Talking Through a Minibinder for an Imm61 Family Immunity Protein

Let me start with a leucine. It sits at the start of a helix on the Imm61 family immunity protein from Mycolicibacterium, a greasy side chain with a lysine just before it and more basic residues on a nearby loop. A binder here has to cover grease and answer positive charge at once. Everything I describe, shapes and outcomes alike, comes from computation; nothing has been measured in a lab.

Here is the target: MTSPHISGQLIEWARRAGYELTPEDHSGAALFWSCPGGEIRYYIRLDAGGVLLTKAERAAEEQFELWGASIDVIERHLFGVFGWDIRSINRLPRIKTSRKIEEIADGYRITDVNAEGYRRLLDQHGSAVATARGKLSGVSVLVELSHLITVPIEKIRSSYEHPDGRPLFRV

And here is the 65-residue minibinder we begin with: MERLIRRFARLLSEMSPEDAEDVFSMFRDAFGDDIPAGPSTDEELLAVLTEEQWEELVDLMEMIR

Predicted structure:
């Protein structure tokens, strides 16, 4: 009934990274799976007033990756995930993304890790934009995301396509 | 724990000095209050990490690379 709608731009981008979309699997998730065997799977579901992204590798169960307040947040994260894969496939130079707390986009902040091991990205109004897991890695995930949600999609795509990562990134 | 340490060593060898500094700086910022007093070098720090802290360190390094 209720899988999220996935944009055509993300579907095309994912294909360049070797992923196909099943728009709604038997559990109601939108599913990106790695071709040819589906060894890596990303599941996208409406959840808790937002959108939940999980990942499963080979025979392993789904693991939490990210919660976003909207599908747009999840899609921007996935542009980054698939962008790294595209660069690897095309043998482009490694790029440096923002990852330290002091590099967070203006107006955003990250909460302390809670008792369950999660951190949240808050906008300038104090509203939760996303939730990530990990006292350490959650900082990196959310700092990087803060820069992906503040720019046009075309800028994200062009930066991952550029050998030097410009304009968003550097080598 | 041995697998994590081996994975760490491989990731570190592939990492620029700048990225390595970022990793240790970020780790100390995140876990500074949880680490016993005493370690002053990165080598001394690594010697006292819990398995959970090793997992967090390796996860970060995989994201940065």
């Amino acid at each position: 009934m209720t899988s999220p709608h996935i944009s055509g731009q993300l579907i095309e981008w994912a294909r360049r990274a070797g992923y196909e979309l099943t728009p709604e699997d038997h559990s109601g998730a939108a599913l990106f799976w790695s071709c040819p065997g589906g060894e890596i799977r990303y599941y996208i579901r409406l959840d808790a007033g937002g959108v939940l992204l999980t990942k499963a590798e080979r025979a392993a169960e789904e693991q939490f990756e990210l919660w976003g307040a909207s599908i747009d947040v999840i899609e921007r994260h996935l542009f980054g995930v698939f962008g790294w894969d595209i660069r690897s496939i095309n043998r482009l130079p490694r790029i440096k993304t923002s990852r330290k707390i002091e590099e967070i986009a203006d107006g955003y902040r990250i909460t302390d890790v809670n008792a369950e091991g999660y951190r949240r990205l808050l906008d300038q109004h104090g509203s939760a934009v996303a939730t990530a897991r990990g006292k350490l890695s959650g900082v990196s995930v959310l700092v990087e995301l803060s820069h992906l949600i503040t720019v046009p999609i075309e800028k994200i795509r062009s930066s991952y396509e550029h050998p030097d990562g410009r304009p968003l990134f550097r080598v | 724990m041995e697998r994590l340490i081996r994975r760490f060593a491989r990731l570190l060898s592939e990492m620029s000095p700048e990225d390595a500094e970022d990793v240790f700086s970020m780790f100390r910022d995140a876990f500074g209050d949880d680490i016993p007093a005493g370690p002053s070098t990165d080598e001394e720090l690594l010697a006292v990490l819990t398995e959970e802290q090793w997992e967090e360190l390796v996860d970060l390094m995989e994201m940065i690379r």

That leucine is the target's L136, and the lysine is K135. The basic loop carries K96, R99 and K100. The binder meets them mainly with helix 2 and helix 4. At each step, mutations go onto the current lead, which changes only when a variant beats it.

The first step makes two mutations in helix 2, E to W at position 18 and M to F at position 26. Together they are predicted to diminish binding, so the starting design stays the lead. Before, E18 pairs with the target's K96, and M26 lies against R99 and K100. The model doesn't settle on a pose for the variant, so its new contacts can't be read. Tryptophan has no negative charge to offer K96, which may be part of the loss.

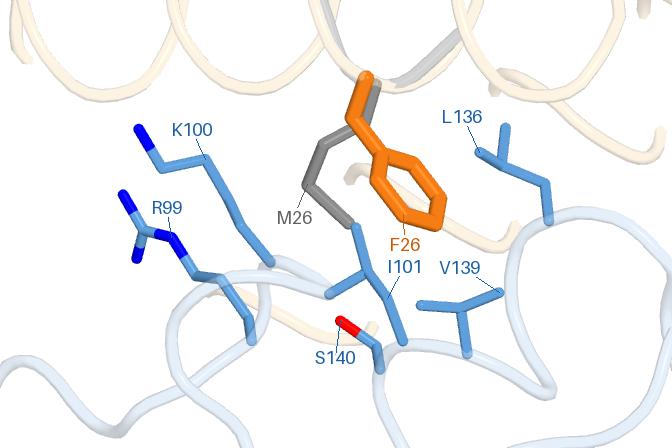
M26F in close-up, laid onto the earlier design's pose, with the target's R99, K100, I101, L136, V139 and S140; old side chain gray, new one orange, target residues blue. These views use one predicted model apiece and draw its polar contacts as dashes; the description keeps to bonds found in a majority of the models.

Next come F to S at position 31 in helix 2 and D to E at position 59 in helix 4. Computed binding goes down, and the lead is unchanged. F31 covers the target's K135 and L136; S31 only grazes K135. Position 59 stays at the margin either way, but nearby E56 loses its hydrogen bonds to the backbone of K135 and L136. Serine is probably too small to cover the leucine.

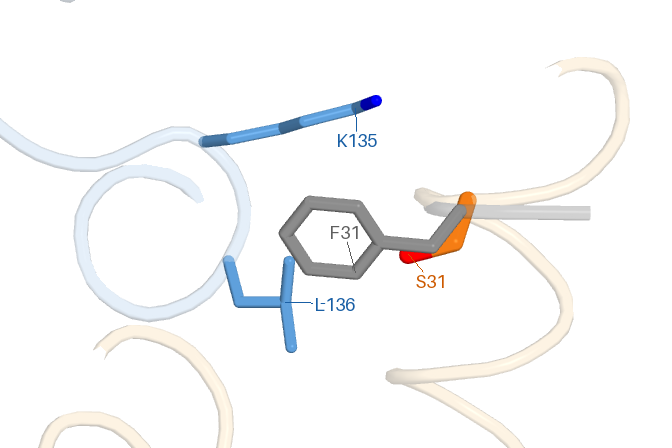
F31S in close-up, with the target's K135 and L136.

Now a single mutation, E to R at position 14 in helix 1. It is predicted to boost binding, and it becomes the current lead. E14 has no lasting contact with the target, and R14 makes only a marginal one, with R94. Elsewhere M26 gains contact with S140 and A30 with K135. These contacts don't really explain the gain, since two arginines carry the same charge.

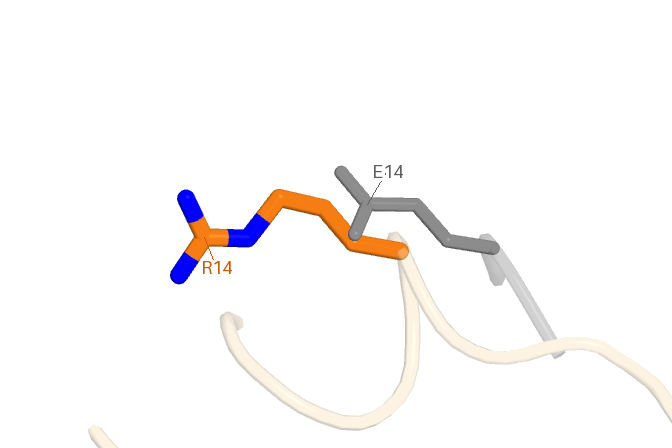
E14R in close-up; no target residue is close enough to be drawn.

On that lead, helix 2 takes D to S at position 22 and W in place of D at position 29. The pair is predicted to diminish binding and is dropped. D22 forms salt bridges with the target's K96, R99 and K100, while S22 merely brushes K100. W29 does gain contact with I101 and V139, where D29 had sat near the like-charged E102. The likely cost is the negative charge lost at position 22.

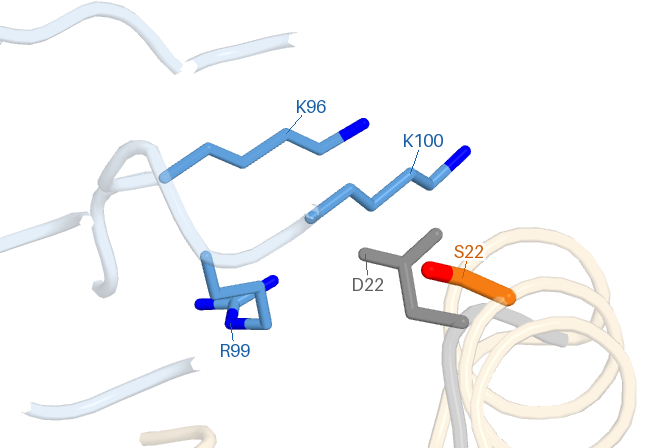
D22S in close-up, with the target's K96, R99 and K100.

The following step pairs E to Q at position 18 with E to R at position 56 in helix 4. Computed binding goes down by a wide margin, and the lead holds. E18 sits at the edge of K96 in this lead, while the side chain of E56 hydrogen-bonds to the backbone of K135 and L136. No reliable pose emerges for the variant. An arginine at 56 would bring positive charge towards the target's K135, a plausible source of trouble.

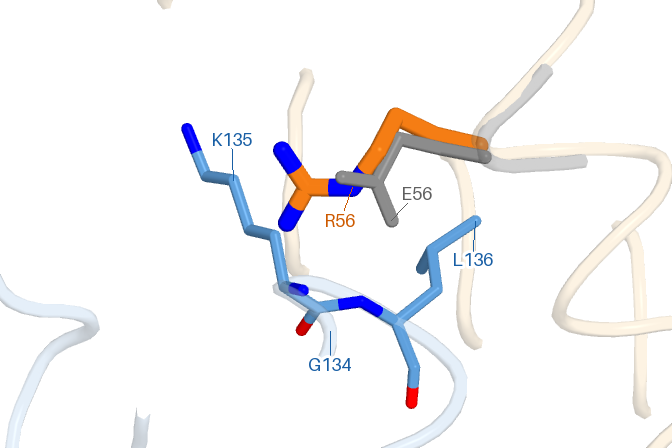
E56R in close-up, laid onto the earlier design's pose, with the target's G134, K135 and L136.

Here the mutations are D to W at position 22 and L to N at position 60 in helix 4. Together they are predicted to diminish binding greatly, and neither is kept. D22 holds its three basic partners, and L60 rests on the target's L136. Again the variant's pose is too uncertain to read. Tryptophan is large and uncharged, so it can't replace the aspartate's salt bridges.

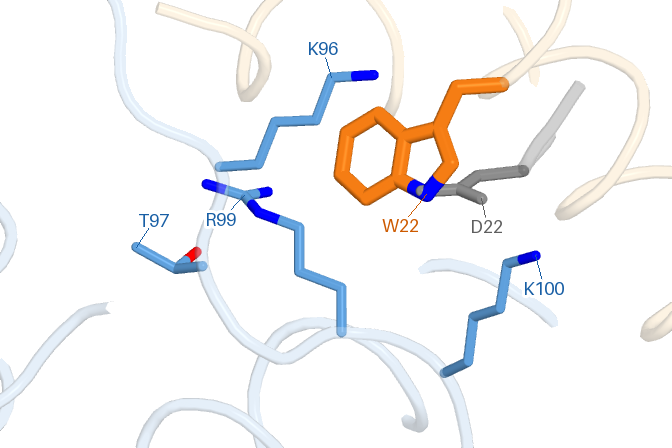
D22W in close-up, with the target's K96, T97, R99 and K100.

We return to helix 2 for F to L at position 31 and D to F at position 34. Computed binding drops sharply, and the lead stays put. L31 loses the steady contact F31 had with K135 and L136. D34 had a salt bridge with K135; F34 just touches that lysine. The binder's R65 also loses its salt bridge with the target's D85. Removing the negative charge facing K135 probably hurts, though the two mutations can't be separated.

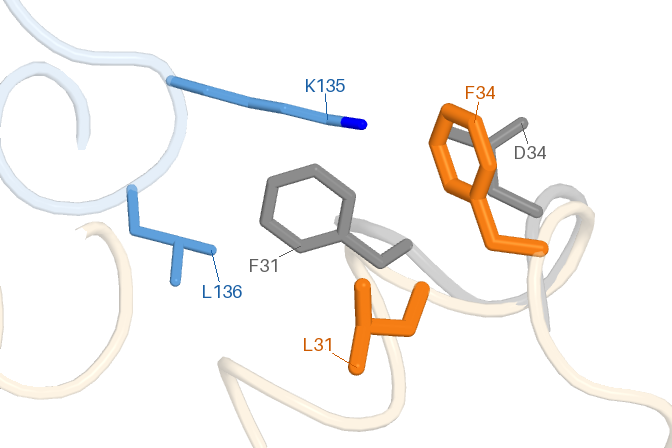
F31L and D34F in close-up, with the target's K135 and L136.

Another pair follows, F to Q at position 31 and L to D at position 57 in helix 4. It, too, is predicted to diminish binding by a large amount, and it is set aside. F31 covers K135 and L136, and L57 lies at the fringe of L136. The model gives no dependable pose for the replacements. Both put polar groups near a greasy leucine, which is a likely reason for the drop.

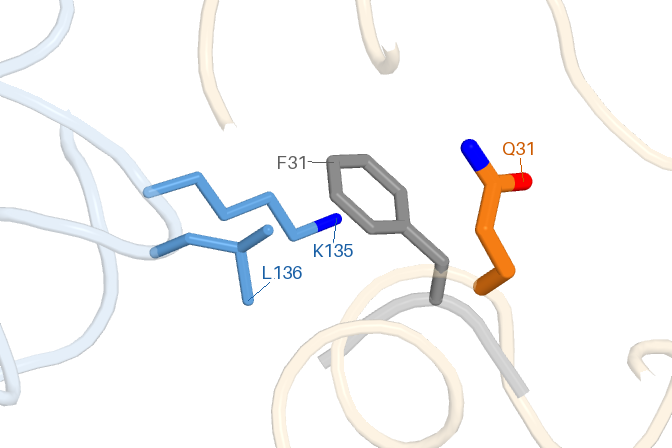
F31Q in close-up, laid onto the earlier design's pose, with the target's K135 and L136.

A gentler mutation stands alone, E to D at position 18. Computed binding stays about the same, so the lead is not replaced. Both side chains lie near the target's K96 with only light contact. Aspartate is shorter but keeps the negative charge, which may be why so little changes.

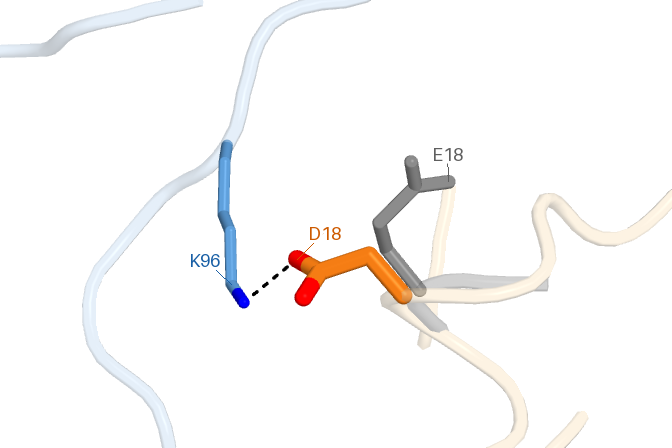
E18D in close-up, with the target's K96.

This step joins F to A at position 27 in helix 2 and E to D at position 56 in helix 4. The pair is predicted to boost binding strongly, and both mutations go forward in the new lead. A27 gives up most of F27's contact with L136. D56 keeps the side-chain hydrogen bonds to the backbone of K135 and L136 and adds bonds to S137, through both its backbone and side chain. M26, L57 and L60 also gain contacts around L136 and S137. The shorter acid may fit this spot better, but nothing here separates its effect from that of F27A.

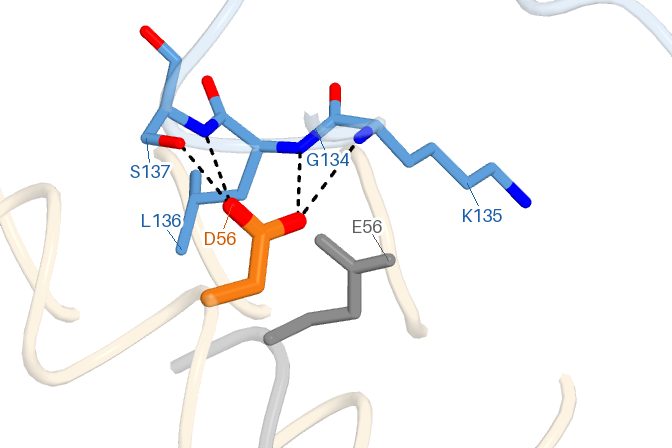
E56D in close-up, with the target's G134, K135, L136 and S137.

Two charged residues now become asparagine, D to N at position 22 and R to N at position 65, in the loop after helix 4. Computed binding falls steeply, and the lead survives. D22 loses its salt bridges to K96, R99 and K100, with N22 only skimming K100. R65 had contact with the target's W84 and a salt bridge with D85; N65 has just a hydrogen bond from its own backbone to R94. Lost charge pairing at both ends is the simplest explanation.

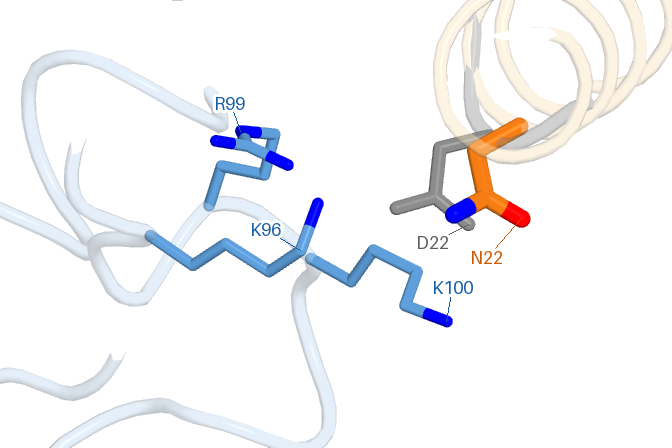
D22N in close-up, with the target's K96, R99 and K100.

Then A to Q at position 30 in helix 2 meets D to R at position 56. Binding is predicted to diminish greatly, and the pair is discarded. A30 touches K135 and L136 and hydrogen-bonds to K135 through its own backbone. D56 bonds with K135, L136 and S137. The variant's pose is unresolved, but arginine again replaces an acid beside a lysine, which probably counts against it.

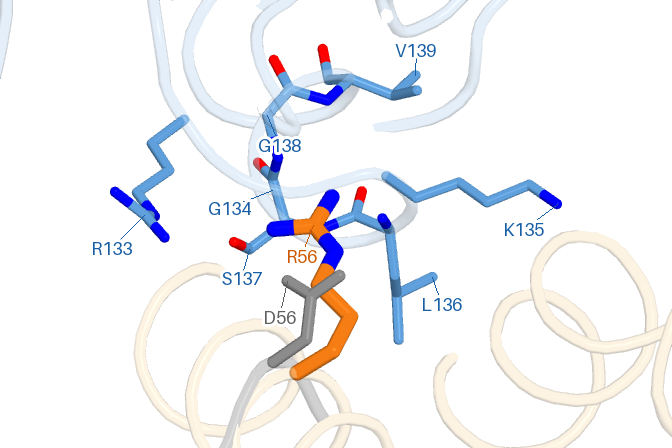
D56R in close-up, laid onto the earlier design's pose, with the target's R133, G134, K135, L136, S137, G138 and V139.

In helix 2, M to N at position 26 comes with F to Y at position 31. Computed binding goes down, and the lead remains. M26 rests on R99, K100 and L136, whereas N26 has only slight contact with L136. Y31 keeps L136 and adds K135, so its contacts look sound. The likelier weak point is polar asparagine in place of greasy methionine, though the pair leaves that open.

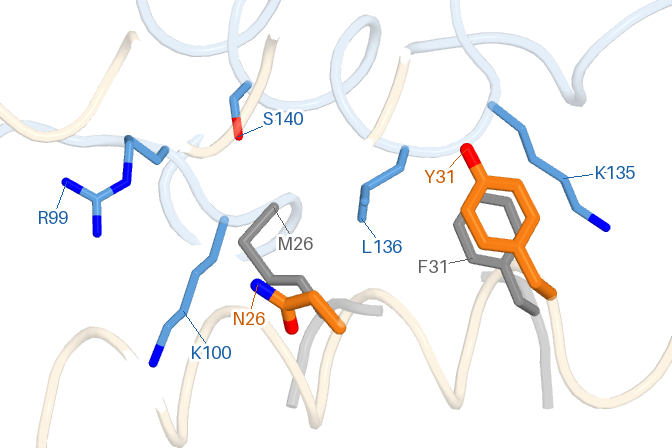
M26N and F31Y in close-up, with the target's R99, K100, K135, L136 and S140.

Position 56 now changes alone, from D to Q. This single mutation is predicted to diminish binding by a large margin, so D56 stays. Q56 still reaches the backbone of K135, L136 and S137, but loses the hydrogen bond to the S137 side chain. M26 and L60 each lose a contact as well. Glutamine is similar in polarity but has no negative charge, and that may matter beside K135.

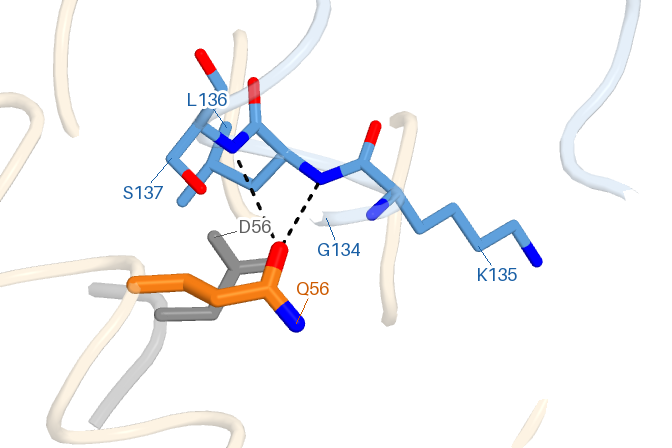
D56Q in close-up, with the target's G134, K135, L136 and S137.

Two mutations near the end of the chain come next, L to S at position 60 and R to A at position 65. Computed binding goes down, and neither is adopted. S60 still touches the target's L136 and S137, as L60 does. A65 gives up W84 and D85 and only grazes R94. Losing the positive charge opposite D85 is a reasonable suspect.

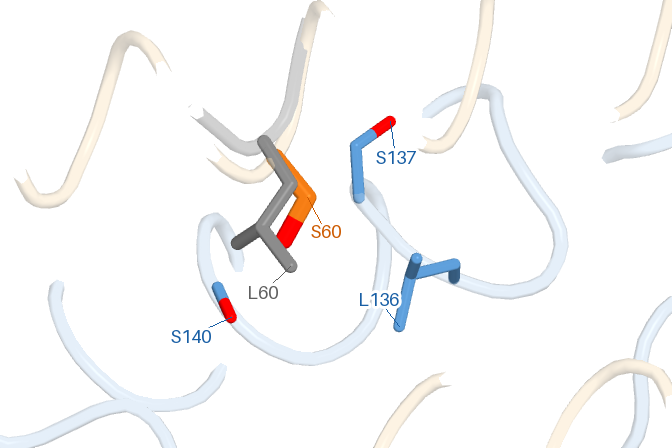
L60S in close-up, with the target's L136, S137 and S140.

The same positions change again, this time L to N at 60 and R to W at 65. The pair is predicted to diminish binding, and the lead is kept. N60 holds L136 and S137 and even gains hydrogen bonds to S137 and S140. W65 moves its contact to R94, leaving W84 and D85. More contacts at 60 don't rescue the pair, perhaps because tryptophan can't form the salt bridge with D85.

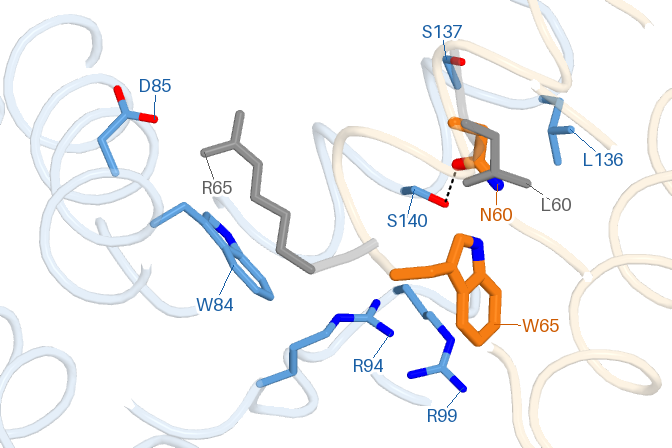
L60N and R65W in close-up, with the target's W84, D85, R94, R99, L136, S137 and S140.

By itself, L to M at position 60 leaves computed binding about level, and the lead doesn't change. M60 rests on L136 and S137 just as L60 does. Both side chains are greasy and similar in size, so an even result makes sense.

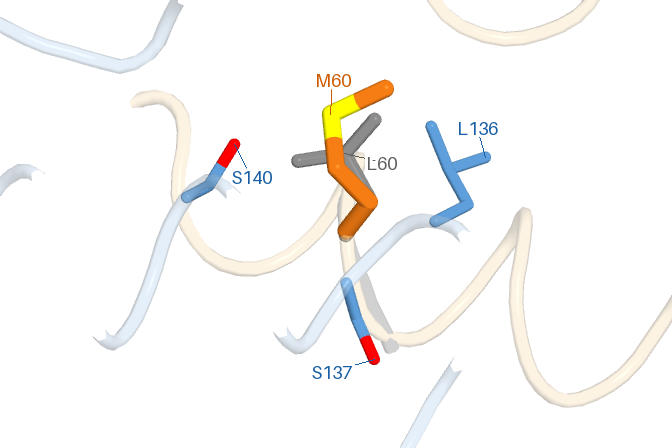
L60M in close-up, with the target's L136, S137 and S140.

Finally, helix 4 takes M to A at position 61 and M to R at position 63. Together they are predicted to boost binding, and both are carried into the lead. Position 61 has no steady target contact before or after. M63 lies on S140 and V141; R63 keeps V141, hydrogen-bonds to S140 and forms a salt bridge with the target's E144. That new charge pair is the likeliest source of the gain, though M61A is never tested apart from it.

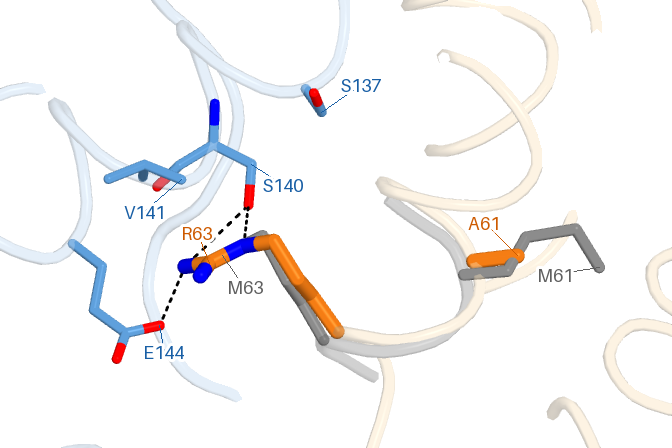
M63R and M61A in close-up, with the target's S137, S140, V141 and E144.

So the best design overall carries E14R, F27A, E56D, M61A and M63R, with a large predicted improvement over the start: MERLIRRFARLLSRMSPEDAEDVFSMARDAFGDDIPAGPSTDEELLAVLTEEQWEDLVDLAERIR

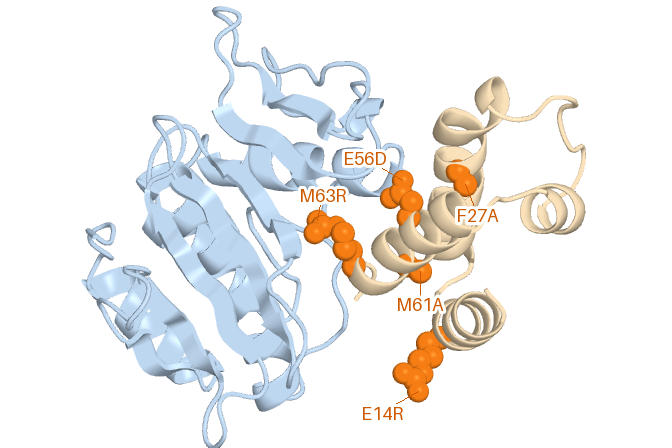
The whole final complex, target pale blue and binder pale orange, with the side chains that differ from the start as orange spheres.

What does this target want from a binder? Along helix 2, the predictions favor acids facing its basic residues: D22 towards K96, R99 and K100, D34 towards K135, and an acid at 18 near K96, where D and E come out alike. Every uncharged replacement at these positions lowers computed binding, though always alongside another mutation. Position 56 favors aspartate beside K135 and S137. Glutamine alone is costly there, and arginine fares badly in both of its pairs.

Around L136, the predictions favor greasy side chains: phenylalanine at 31, methionine at 26, and leucine or methionine at 60. The polar swaps at these positions all sit in losing pairs, so their separate costs remain uncertain. At the other edge, arginine is favored at 65 to meet W84 and D85, and at 63 to meet E144, with the doubt that M61A came along too. R14 also helps, for reasons the contacts don't show. The things to avoid are positive charge at 56, lost acids opposite the basic loop, and trust in contact alone, since some variants gain contacts and still lose predicted binding.